# Designing an antibody Fv against a TfoX/Sxy family protein

The target is a bacterial TfoX/Sxy family protein: MSNKSEKAQFLQYVLSEVLADIDGISSRAMFGGYGIYKEGIIFAIIADEQLYFKVDQSNRSDYEQYGSHPFVYSQGKTKSTTMSYWELPADIQEDRHEIAKWVEKAYEVSKNRKKNK

The starting Fv, with each chain numbered sequentially, is: VH: EVQLQESGPSLVKPSQTLSLTCSVTGDAVTNSQWSWIRKFPGNKLEYMGYIRVSGKAGYHPSLKSRISITRDTSKNQYYLQLNSVTTEDTATYYCASGNFSVWGAGTTVTVSS VL: DIVLTQSPATLSVTPGDSVSLSCRASQSVGILLHWYQQKSHESPRLLIKYTTELMSGIPSRFSGSGSGTDFTLSINSVETEDFGMYFCQQISSLPTTFGGGTKLEIK

Here is the predicted structure of the unmutated complex.
């Protein structure tokens, strides 16, 4: 059972532990969870006490190799097959050196999507 | 191209330990999550467990007390060990990639005295 | 555990017919559902992942639809190589579980 305190605790864990060494991180409440931004560009979301990073064709295989899955809204999704956020693998979440690389890649994916409109 | 091949005994006696090997070619066993799945007579599929890139394993709760999944990076293999088998463990055993896109050919194991 | 119920258990058709195979989940799995084909003496083959994404090399006559608890695999104009078993799998909750299968056989 998730409540307001548990959601805030997980967000604090993500900001202060998982992403502690990454500059320019901010968060914003959204749709039953949080959006996580780097330099004003969303690259991750938090839903159901799980952290998801932005994915496209360029990094999807990395997530699949670690047994990750895309995030899905539980109801009323209208987007066709675009699963643009995937669960950050536990192995990566626990590795400070790897997490920085995966954050940068997710940020680049988000940044390039906006550039290409 | 990743390929998976199971090997091990086709017959195991009740109460013994079933040990199977999955040989991985085309990628390092440390680069992905890998799984074991079995198919019972009657076409029921059961996910048994996995080994993560880190080497930590996870198991189906009903098997947790008697299952072990491990790997050997020098041989590029991962393993299934199932203790205290009964005739109910008779099945075809498959290894599979973590995203289930690649499966081994399967090996049929009969548990019988 | 999430139970997946596939129906019908057996579907007898003539090549050229179009068919739909059903998979129902005991609770919502969103779109986190895969479809497999297994022919005699072969391993399972992933056809469709995440409800609708056709795997590379799978003919376009195969398609998937649904969400939540109700899912459909459709085969438009069945060909002789399509006969065999079809399984659905949910990956929403651990442990991942499979349906009991639908056998597609020649009439």
């Amino acid at each position: 059972m998730s409540n307001k305190s548990e959601k805030a605790q997980f967000l604090q864990y993500v900001l202060s532990e998982v992403l502690a060494d990454i500059d320019g991180i901010s968060s914003r409440a959204m749709f039953g969870g949080y959006g996580i931004y780097k330099e004003g560009i969303i690259f991750a979301i938090i839903a159901d006490e799980q952290l998801y990073f932005k994915v496209d064709q360029s990094n999807r295989s990395d997530y699949e190799q670690y047994g990750s899955h895309p995030f899905v809204y539980s109801q009323g999704k209208t987007k066709s097959t675009t699963m643009s956020y995937w669960e950050l693998p536990a192995d990566i979440q626990e590795d400070r050196h790897e997490i920085a690389k995966w954050v940068e890649k997710a940020y680049e994916v988000s940044k390039n999507r906006k550039k290409n409109k | 191209e990743v390929q998976l091949q199971e090997s091990g005994p086709s017959l195991v006696k009740p109460s013994q330990t079933l040990s199977l090997t999955c040989s991985v070619t085309g990628d390092a066993v440390t680069n992905s999550q890998w799984s074991w799945i079995r198919k019972f007579p009657g076409n029921k599929l059961e996910y048994m467990g996995y080994i993560r890139v880190s080497g930590k394993a996870g198991y189906h709760p009903s098997l947790k007390s008697r299952i072990s999944i491990t790997r050997d990076t020098s041989k590029n293999q991962y393993y299934l060990q199932l203790n205290s088998v009964t005739t109910e463990d008779t099945a075809t055993y498959y290894c599979a990639s973590g995203n289930f896109s690649v499966w081994g050919a399967g090996t049929t194991v009969t548990v019988s005295s | 555990d999430i139970v997946l119920t596939q129906s019908p258990a057996t579907l007898s058709v003539t090549p050229g017919d179009s068919v739909s195979l059903s998979c129902r989940a005991s609770q919502s799995v969103g779109i986190l559902l895969h479809w497999y084909q297994q022919k005699s003496h072969e391993s399972p083959r992933l056809l469709i992942k995440y409800t609708t994404e056709l795997m590379s090399g799978i003919p376009s006559r195969f398609s998937g639809s649904g969400s939540g608890t109700d899912f459909t695999l459709s085969i438009n104009s069945v060909e002789t190589e399509d006969f065999g078993m079809y399984f659905c799998q949910q990956i929403s909750s651990l442990p991942t579980t499979f349906g009991g299968g639908t056998k597609l056989e020649i009439k």

All structures and binding effects here are computed predictions, not laboratory measurements.

## Candidate 1

Would light Y50L with light I91L be worth keeping?

No, predicted binding declines, so the starting design remains the incumbent. Light Y50 originally rests against target P70 and W86, and light I91 against target H69. The candidate cannot be placed reliably on the target, so losing the aromatic ring is only a possible cause.

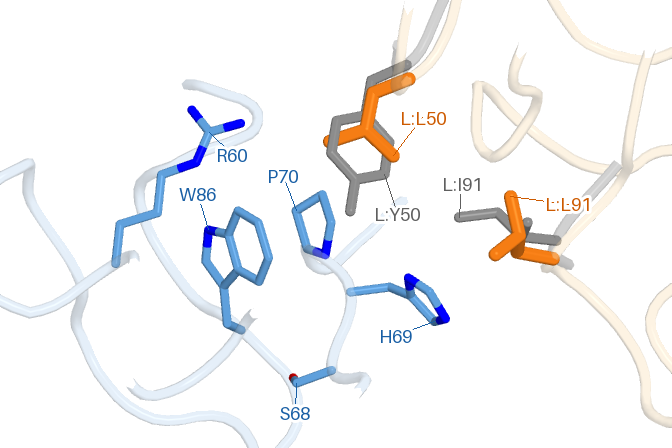
Light Y50L and I91L near target H69, P70 and W86, with old side chains gray, new ones orange and target residues blue. Only one of the repeated predictions is pictured each time, with dashes for its possible hydrogen bonds; a bond that most other predictions lack is treated as absent in the text.

## Candidate 2

Where does light I31A with light L32I belong: stronger, weaker or unchanged?

Predicted binding is about unchanged, and the incumbent stays. Light 31 trades packing against target M83 for a backbone hydrogen bond to target T82. Light 32 keeps target P70 but exchanges target V72 for T82. These trades may cancel out.

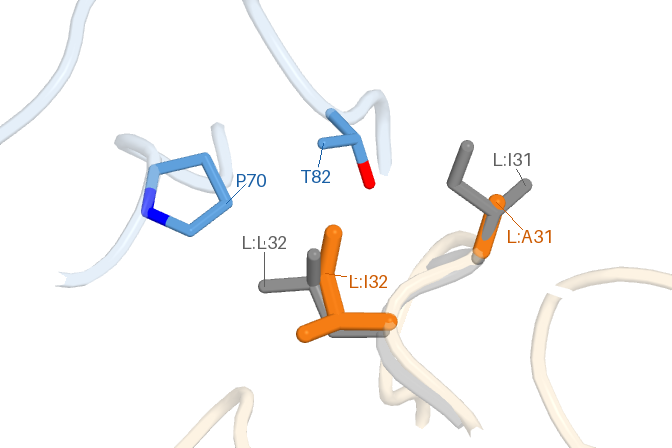
Light I31A and L32I near target P70 and T82, with the old binder overlaid on the new pose.

## Candidate 3

Would dropping light S93K mean missing a better binder?

Yes, it is predicted to bind better and becomes the incumbent. Neither serine nor lysine at this CDR-L3 position touches the target consistently. The benefit may be indirect, since light S28 now meets target K79, while light I31 and L32 reach target T81.

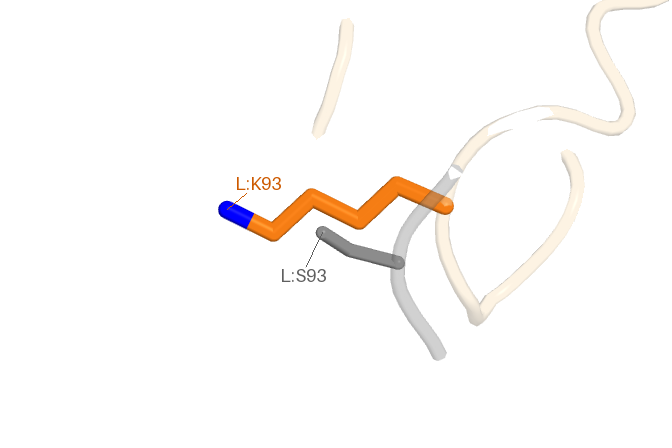
Light S93K, with no target residue close enough to draw.

## Candidate 4

Suppose heavy S32N and light Y50V are introduced: what happens to binding?

It is predicted to weaken sharply, and both are discarded. In the incumbent, heavy S32 hydrogen-bonds to target Q65, and light Y50 lies against target R60, P70, M83 and W86. Valine is probably too short to cover that surface, but the new pose is uncertain and either mutation could contribute.

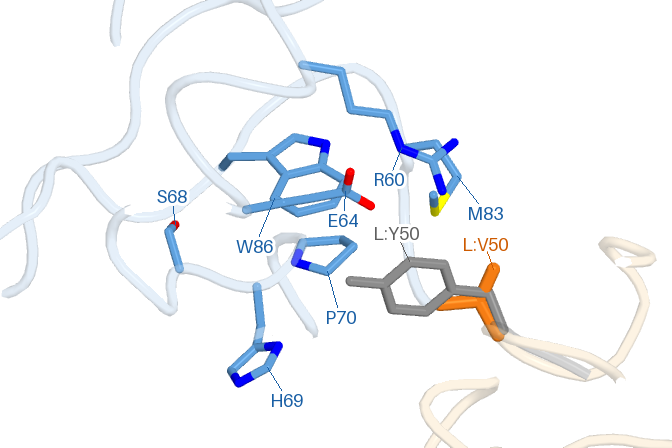
Light Y50V overlaid on the earlier pose, near target R60, P70, M83 and W86.

## Candidate 5

Is heavy Q33L with light I31L better than the incumbent, worse or the same?

Better, by prediction, so both carry forward. Heavy 33 in CDR-H1 keeps its packing on target Y66 and G67 and its backbone bond to target Q65, which needs no polar side chain. Light 31 in CDR-L1 moves from target T81 and M83 to V72 and S80.

Light Y50 also gains a hydrogen bond to target H69, while heavy N99, light S28 and light L32 lose some packing. Leucine's shape may seat the light loop better, though neither mutation is tested alone.

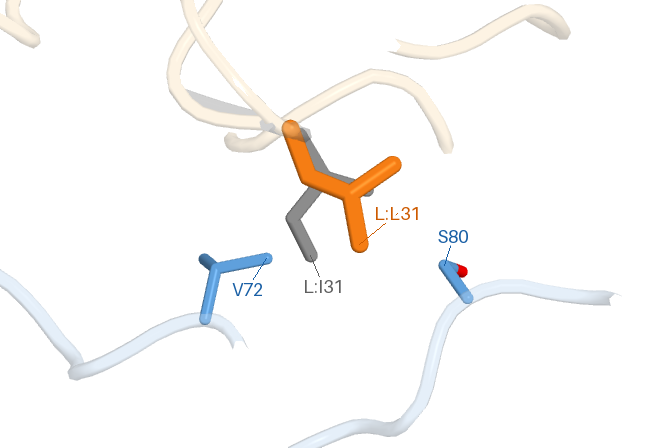
Light I31L near target V72 and S80, with the old binder overlaid on the new pose.

## Candidate 6

Does heavy V53M affect binding?

It seems to: predicted binding falls steeply, so valine stays. Both residues at this CDR-H2 position touch target Y66 and make a backbone hydrogen bond to target D91. The contacts do not explain the loss, although the longer, more flexible methionine may fit poorly.

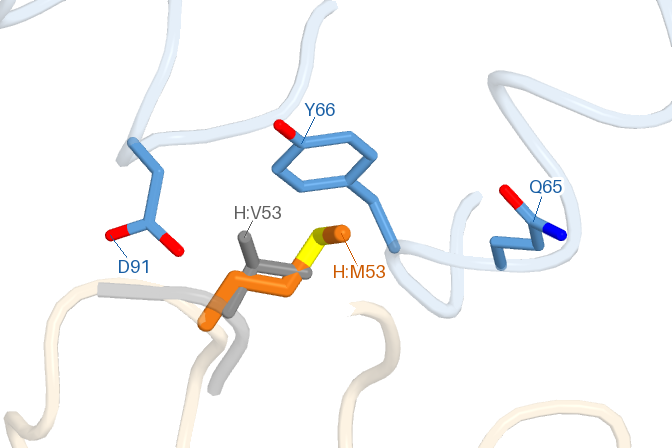
Heavy V53M near target Q65, Y66 and D91.

## Candidate 7

If heavy S32N and light L31I are adopted, are they worth keeping?

No, modelled binding is far worse. The incumbent sets heavy S32 against target Q65 and light L31 against target V72 and S80, while the candidate has no dependable pose. Restoring isoleucine may undo a favorable fit, but asparagine could share the blame.

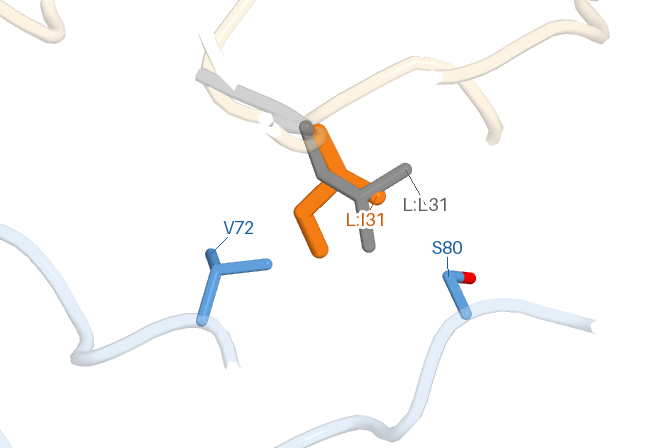
Light L31I overlaid on the earlier pose, near target V72 and S80.

## Candidate 8

Which bin fits heavy S32T with light K49R: stronger, weaker or no change?

Weaker, as predicted, so neither is kept. Heavy 32 still touches target Q65. Light 49, in the framework, still forms a salt bridge with target E64 beside the positively charged target R60. Both replacements are bulkier, but the unchanged contacts offer no explanation.

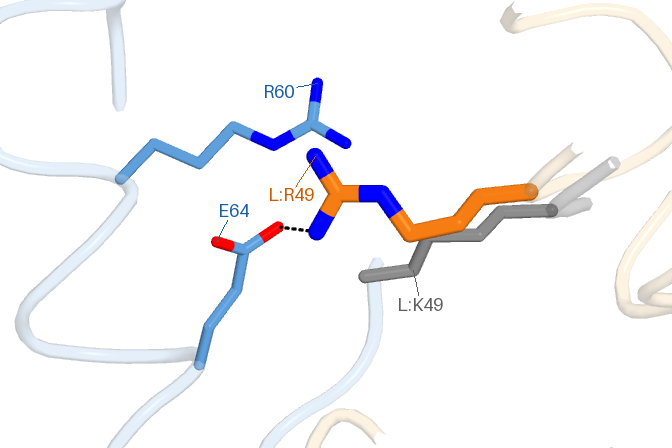
Light K49R near target R60 and E64.

## Candidate 9

Would passing over heavy S32H with light Y50L sacrifice a better binder?

No, expected binding declines, and the incumbent stands. Heavy H32 still contacts target Q65. Light L50 in CDR-L2 retains only target P70, losing target W86 and both the packing and hydrogen bond with target H69. This suggests that leucine cannot replace tyrosine's broad ring and polar tip.

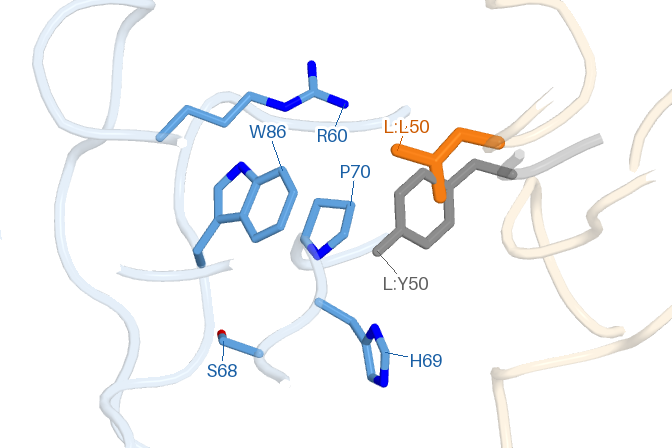
Light Y50L near target H69, P70 and W86.

## Candidate 10

What happens if heavy S32D and heavy L33W are introduced?

Predicted binding drops greatly, and both are rejected. The original residues lie along target Q65, Y66 and G67. A charge or a large ring may be hard to accommodate so near the target's backbone, but there is no trustworthy new pose to confirm this.

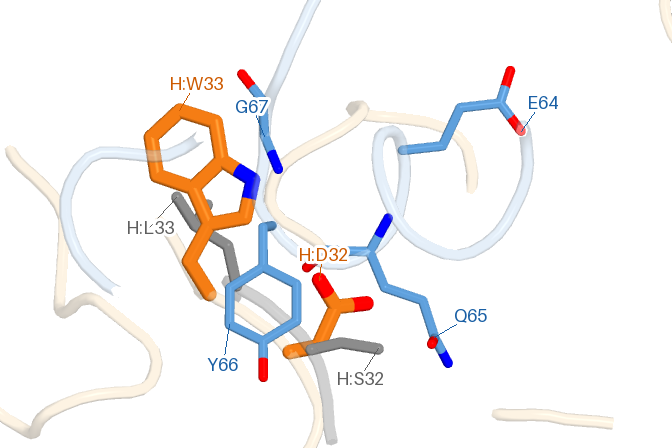
Heavy S32D and L33W near target E64, Q65, Y66 and G67.

## Candidate 11

Does heavy V53G bind better than the incumbent, worse or equally well?

Worse, by prediction, so valine remains. Glycine preserves the backbone bond to target D91 but has no side chain to press against target Y66. Heavy S54 and light L31 also lose some packing. New backbone bonds from heavy N31 to target Q65 and Y66, and renewed contact between heavy N99 and target E64, apparently cannot compensate.

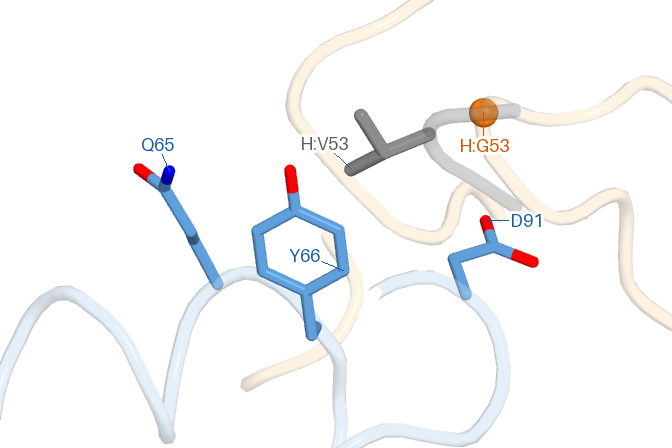
Heavy V53G near target Q65, Y66 and D91.

## Candidate 12

Do heavy S32N and heavy V53P together alter binding?

They do not appear to: computed binding is similar, and the incumbent stays. Heavy N32 still touches target Q65. Heavy P53, lacking a backbone NH, loses the bond to target D91 but stays against target Y66, so compact packing may matter more than that bond. Asparagine's tolerance here also points toward the light mutations in candidates 4 and 7.

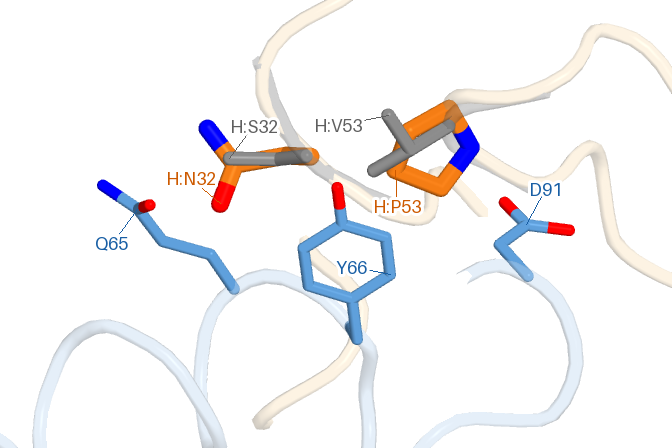
Heavy S32N and V53P near target Q65, Y66 and D91.

## Candidate 13

Does light M55E with light L94S count as stronger, weaker or unchanged?

Essentially unchanged in the prediction, and neither is retained. These CDR-L2 and CDR-L3 positions make no lasting target contact before or after, which probably explains why polar replacements matter little.

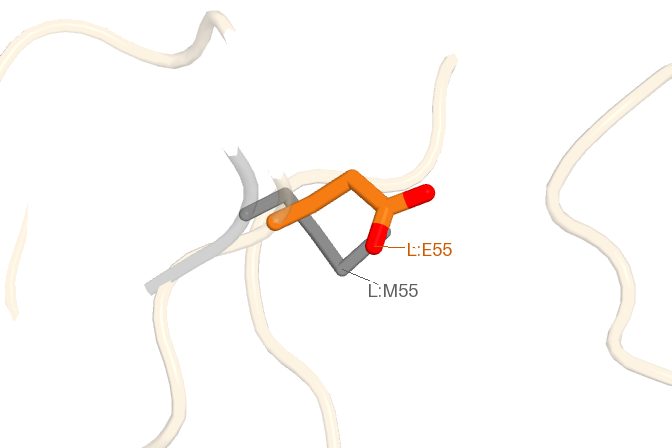
Light M55E, with no target residue close enough to draw.

## Candidate 14

Would leaving out heavy N99D with light I91L mean missing a better binder?

Yes, predicted binding improves, making this the incumbent. Heavy 99 in CDR-H3 goes from grazing target E64 to packing against it, although both are now negative. Light 91 in CDR-L3 stays against target H69, and heavy S32 gains a hydrogen bond to target Q65. A closer fit may outweigh the repulsion, but neither mutation can be credited separately.

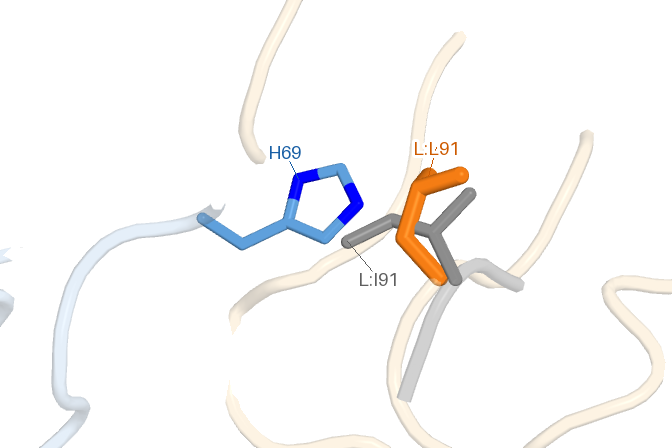
Light I91L near target H69.

## Candidate 15

Suppose the binder takes light L31V and light K49H: how does binding respond?

It is expected to weaken greatly, so neither stays. Light L31 spans target V72, S80, T81 and T82, whereas valine reaches only target T81. Light H49, shorter and usually neutral, loses the salt bridge to target E64. Although light Y50 gains contact with target M83, it loses its hydrogen bond, as does heavy D27. These losses probably add up.

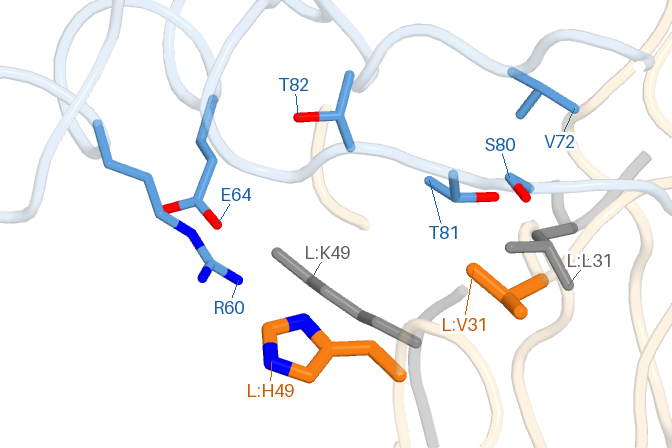
Light L31V and K49H near target R60, E64, V72 and T81.

## Candidate 16

Is heavy D27N with light Y50F better, worse or the same as the incumbent?

Predicted binding is worse, and both are dropped. Heavy 27 in CDR-H1 loses its hydrogen bond to target Q65. Light F50 still covers target H69, P70 and W86 but lacks the hydroxyl for bonding to target H69. Heavy S32 also shifts its bond to the backbone of target Q65. Either missing hydrogen bond could explain the decline.

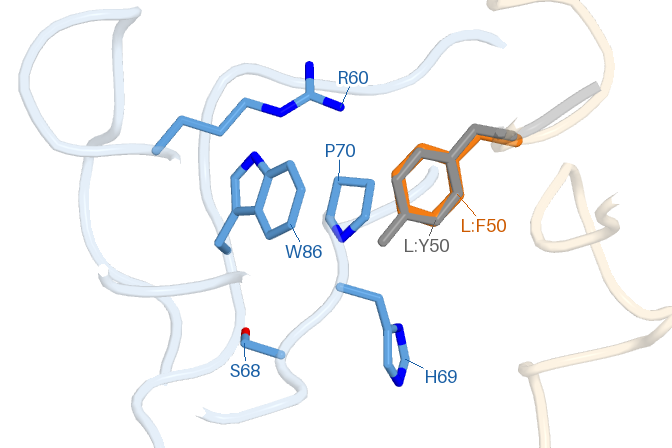
Light Y50F near target H69, P70 and W86.

## Candidate 17

Does light Y50F with light E53L make a difference to binding?

It seems to: modelled binding is far weaker, and the incumbent holds. The mutations remove the hydroxyl that bonds to target H69 and the CDR-L2 carboxylate that pairs with target R60. Losing both polar anchors is a plausible cause, though the resulting pose is unresolved.

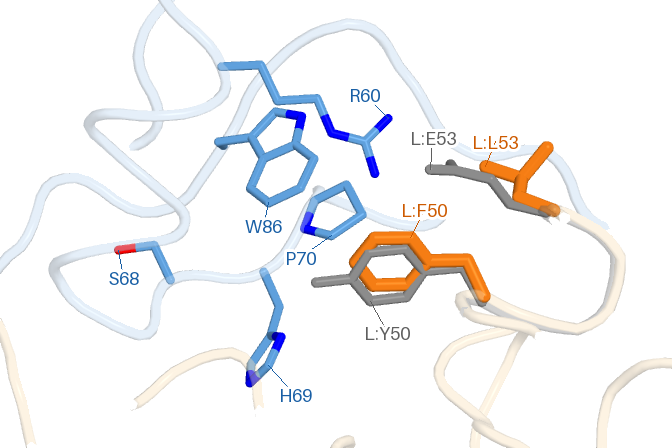
Light Y50F and E53L overlaid on the earlier pose, near target R60, H69, P70 and W86.

## Which design comes out best?

Candidate 14 carries heavy Q33L and N99D with light I31L, I91L and S93K. It is predicted to bind far better than the start, with a confidently modelled interface.

Its sequence is: VH: EVQLQESGPSLVKPSQTLSLTCSVTGDAVTNSLWSWIRKFPGNKLEYMGYIRVSGKAGYHPSLKSRISITRDTSKNQYYLQLNSVTTEDTATYYCASGDFSVWGAGTTVTVSS VL: DIVLTQSPATLSVTPGDSVSLSCRASQSVGLLLHWYQQKSHESPRLLIKYTTELMSGIPSRFSGSGSGTDFTLSINSVETEDFGMYFCQQLSKLPTTFGGGTKLEIK

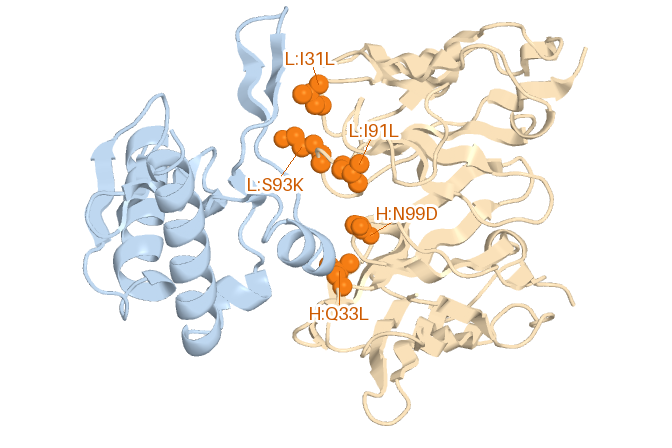
The final complex, with the target pale blue, the binder pale orange and side chains that differ from the start as orange spheres.

## What does this target want from a binder?

On the light chain, the predictions favor tyrosine at 50, with its ring over target P70 and W86 and its hydroxyl near target H69. They also favor light K49 and E53 opposite target E64 and R60, and leucine at light 31 to span target V72 and S80 through T82. These preferences come from paired mutations and remain tentative.

On the heavy chain, the clearest predicted preference is a compact nonpolar residue at 53 against target Y66. The best model also has heavy D27 and S32 hydrogen-bonding to target Q65, heavy L33 on target Y66, and heavy R52, S54 and K56 engaging the acidic target D91 and E94. Light S93K is favored, as is heavy D99 together with light L91.

The predictions argue against methionine or glycine at heavy 53 and, less directly, against aliphatic residues at light 50, added charge and bulk at heavy 32 and 33, and removing the light chain's salt bridges.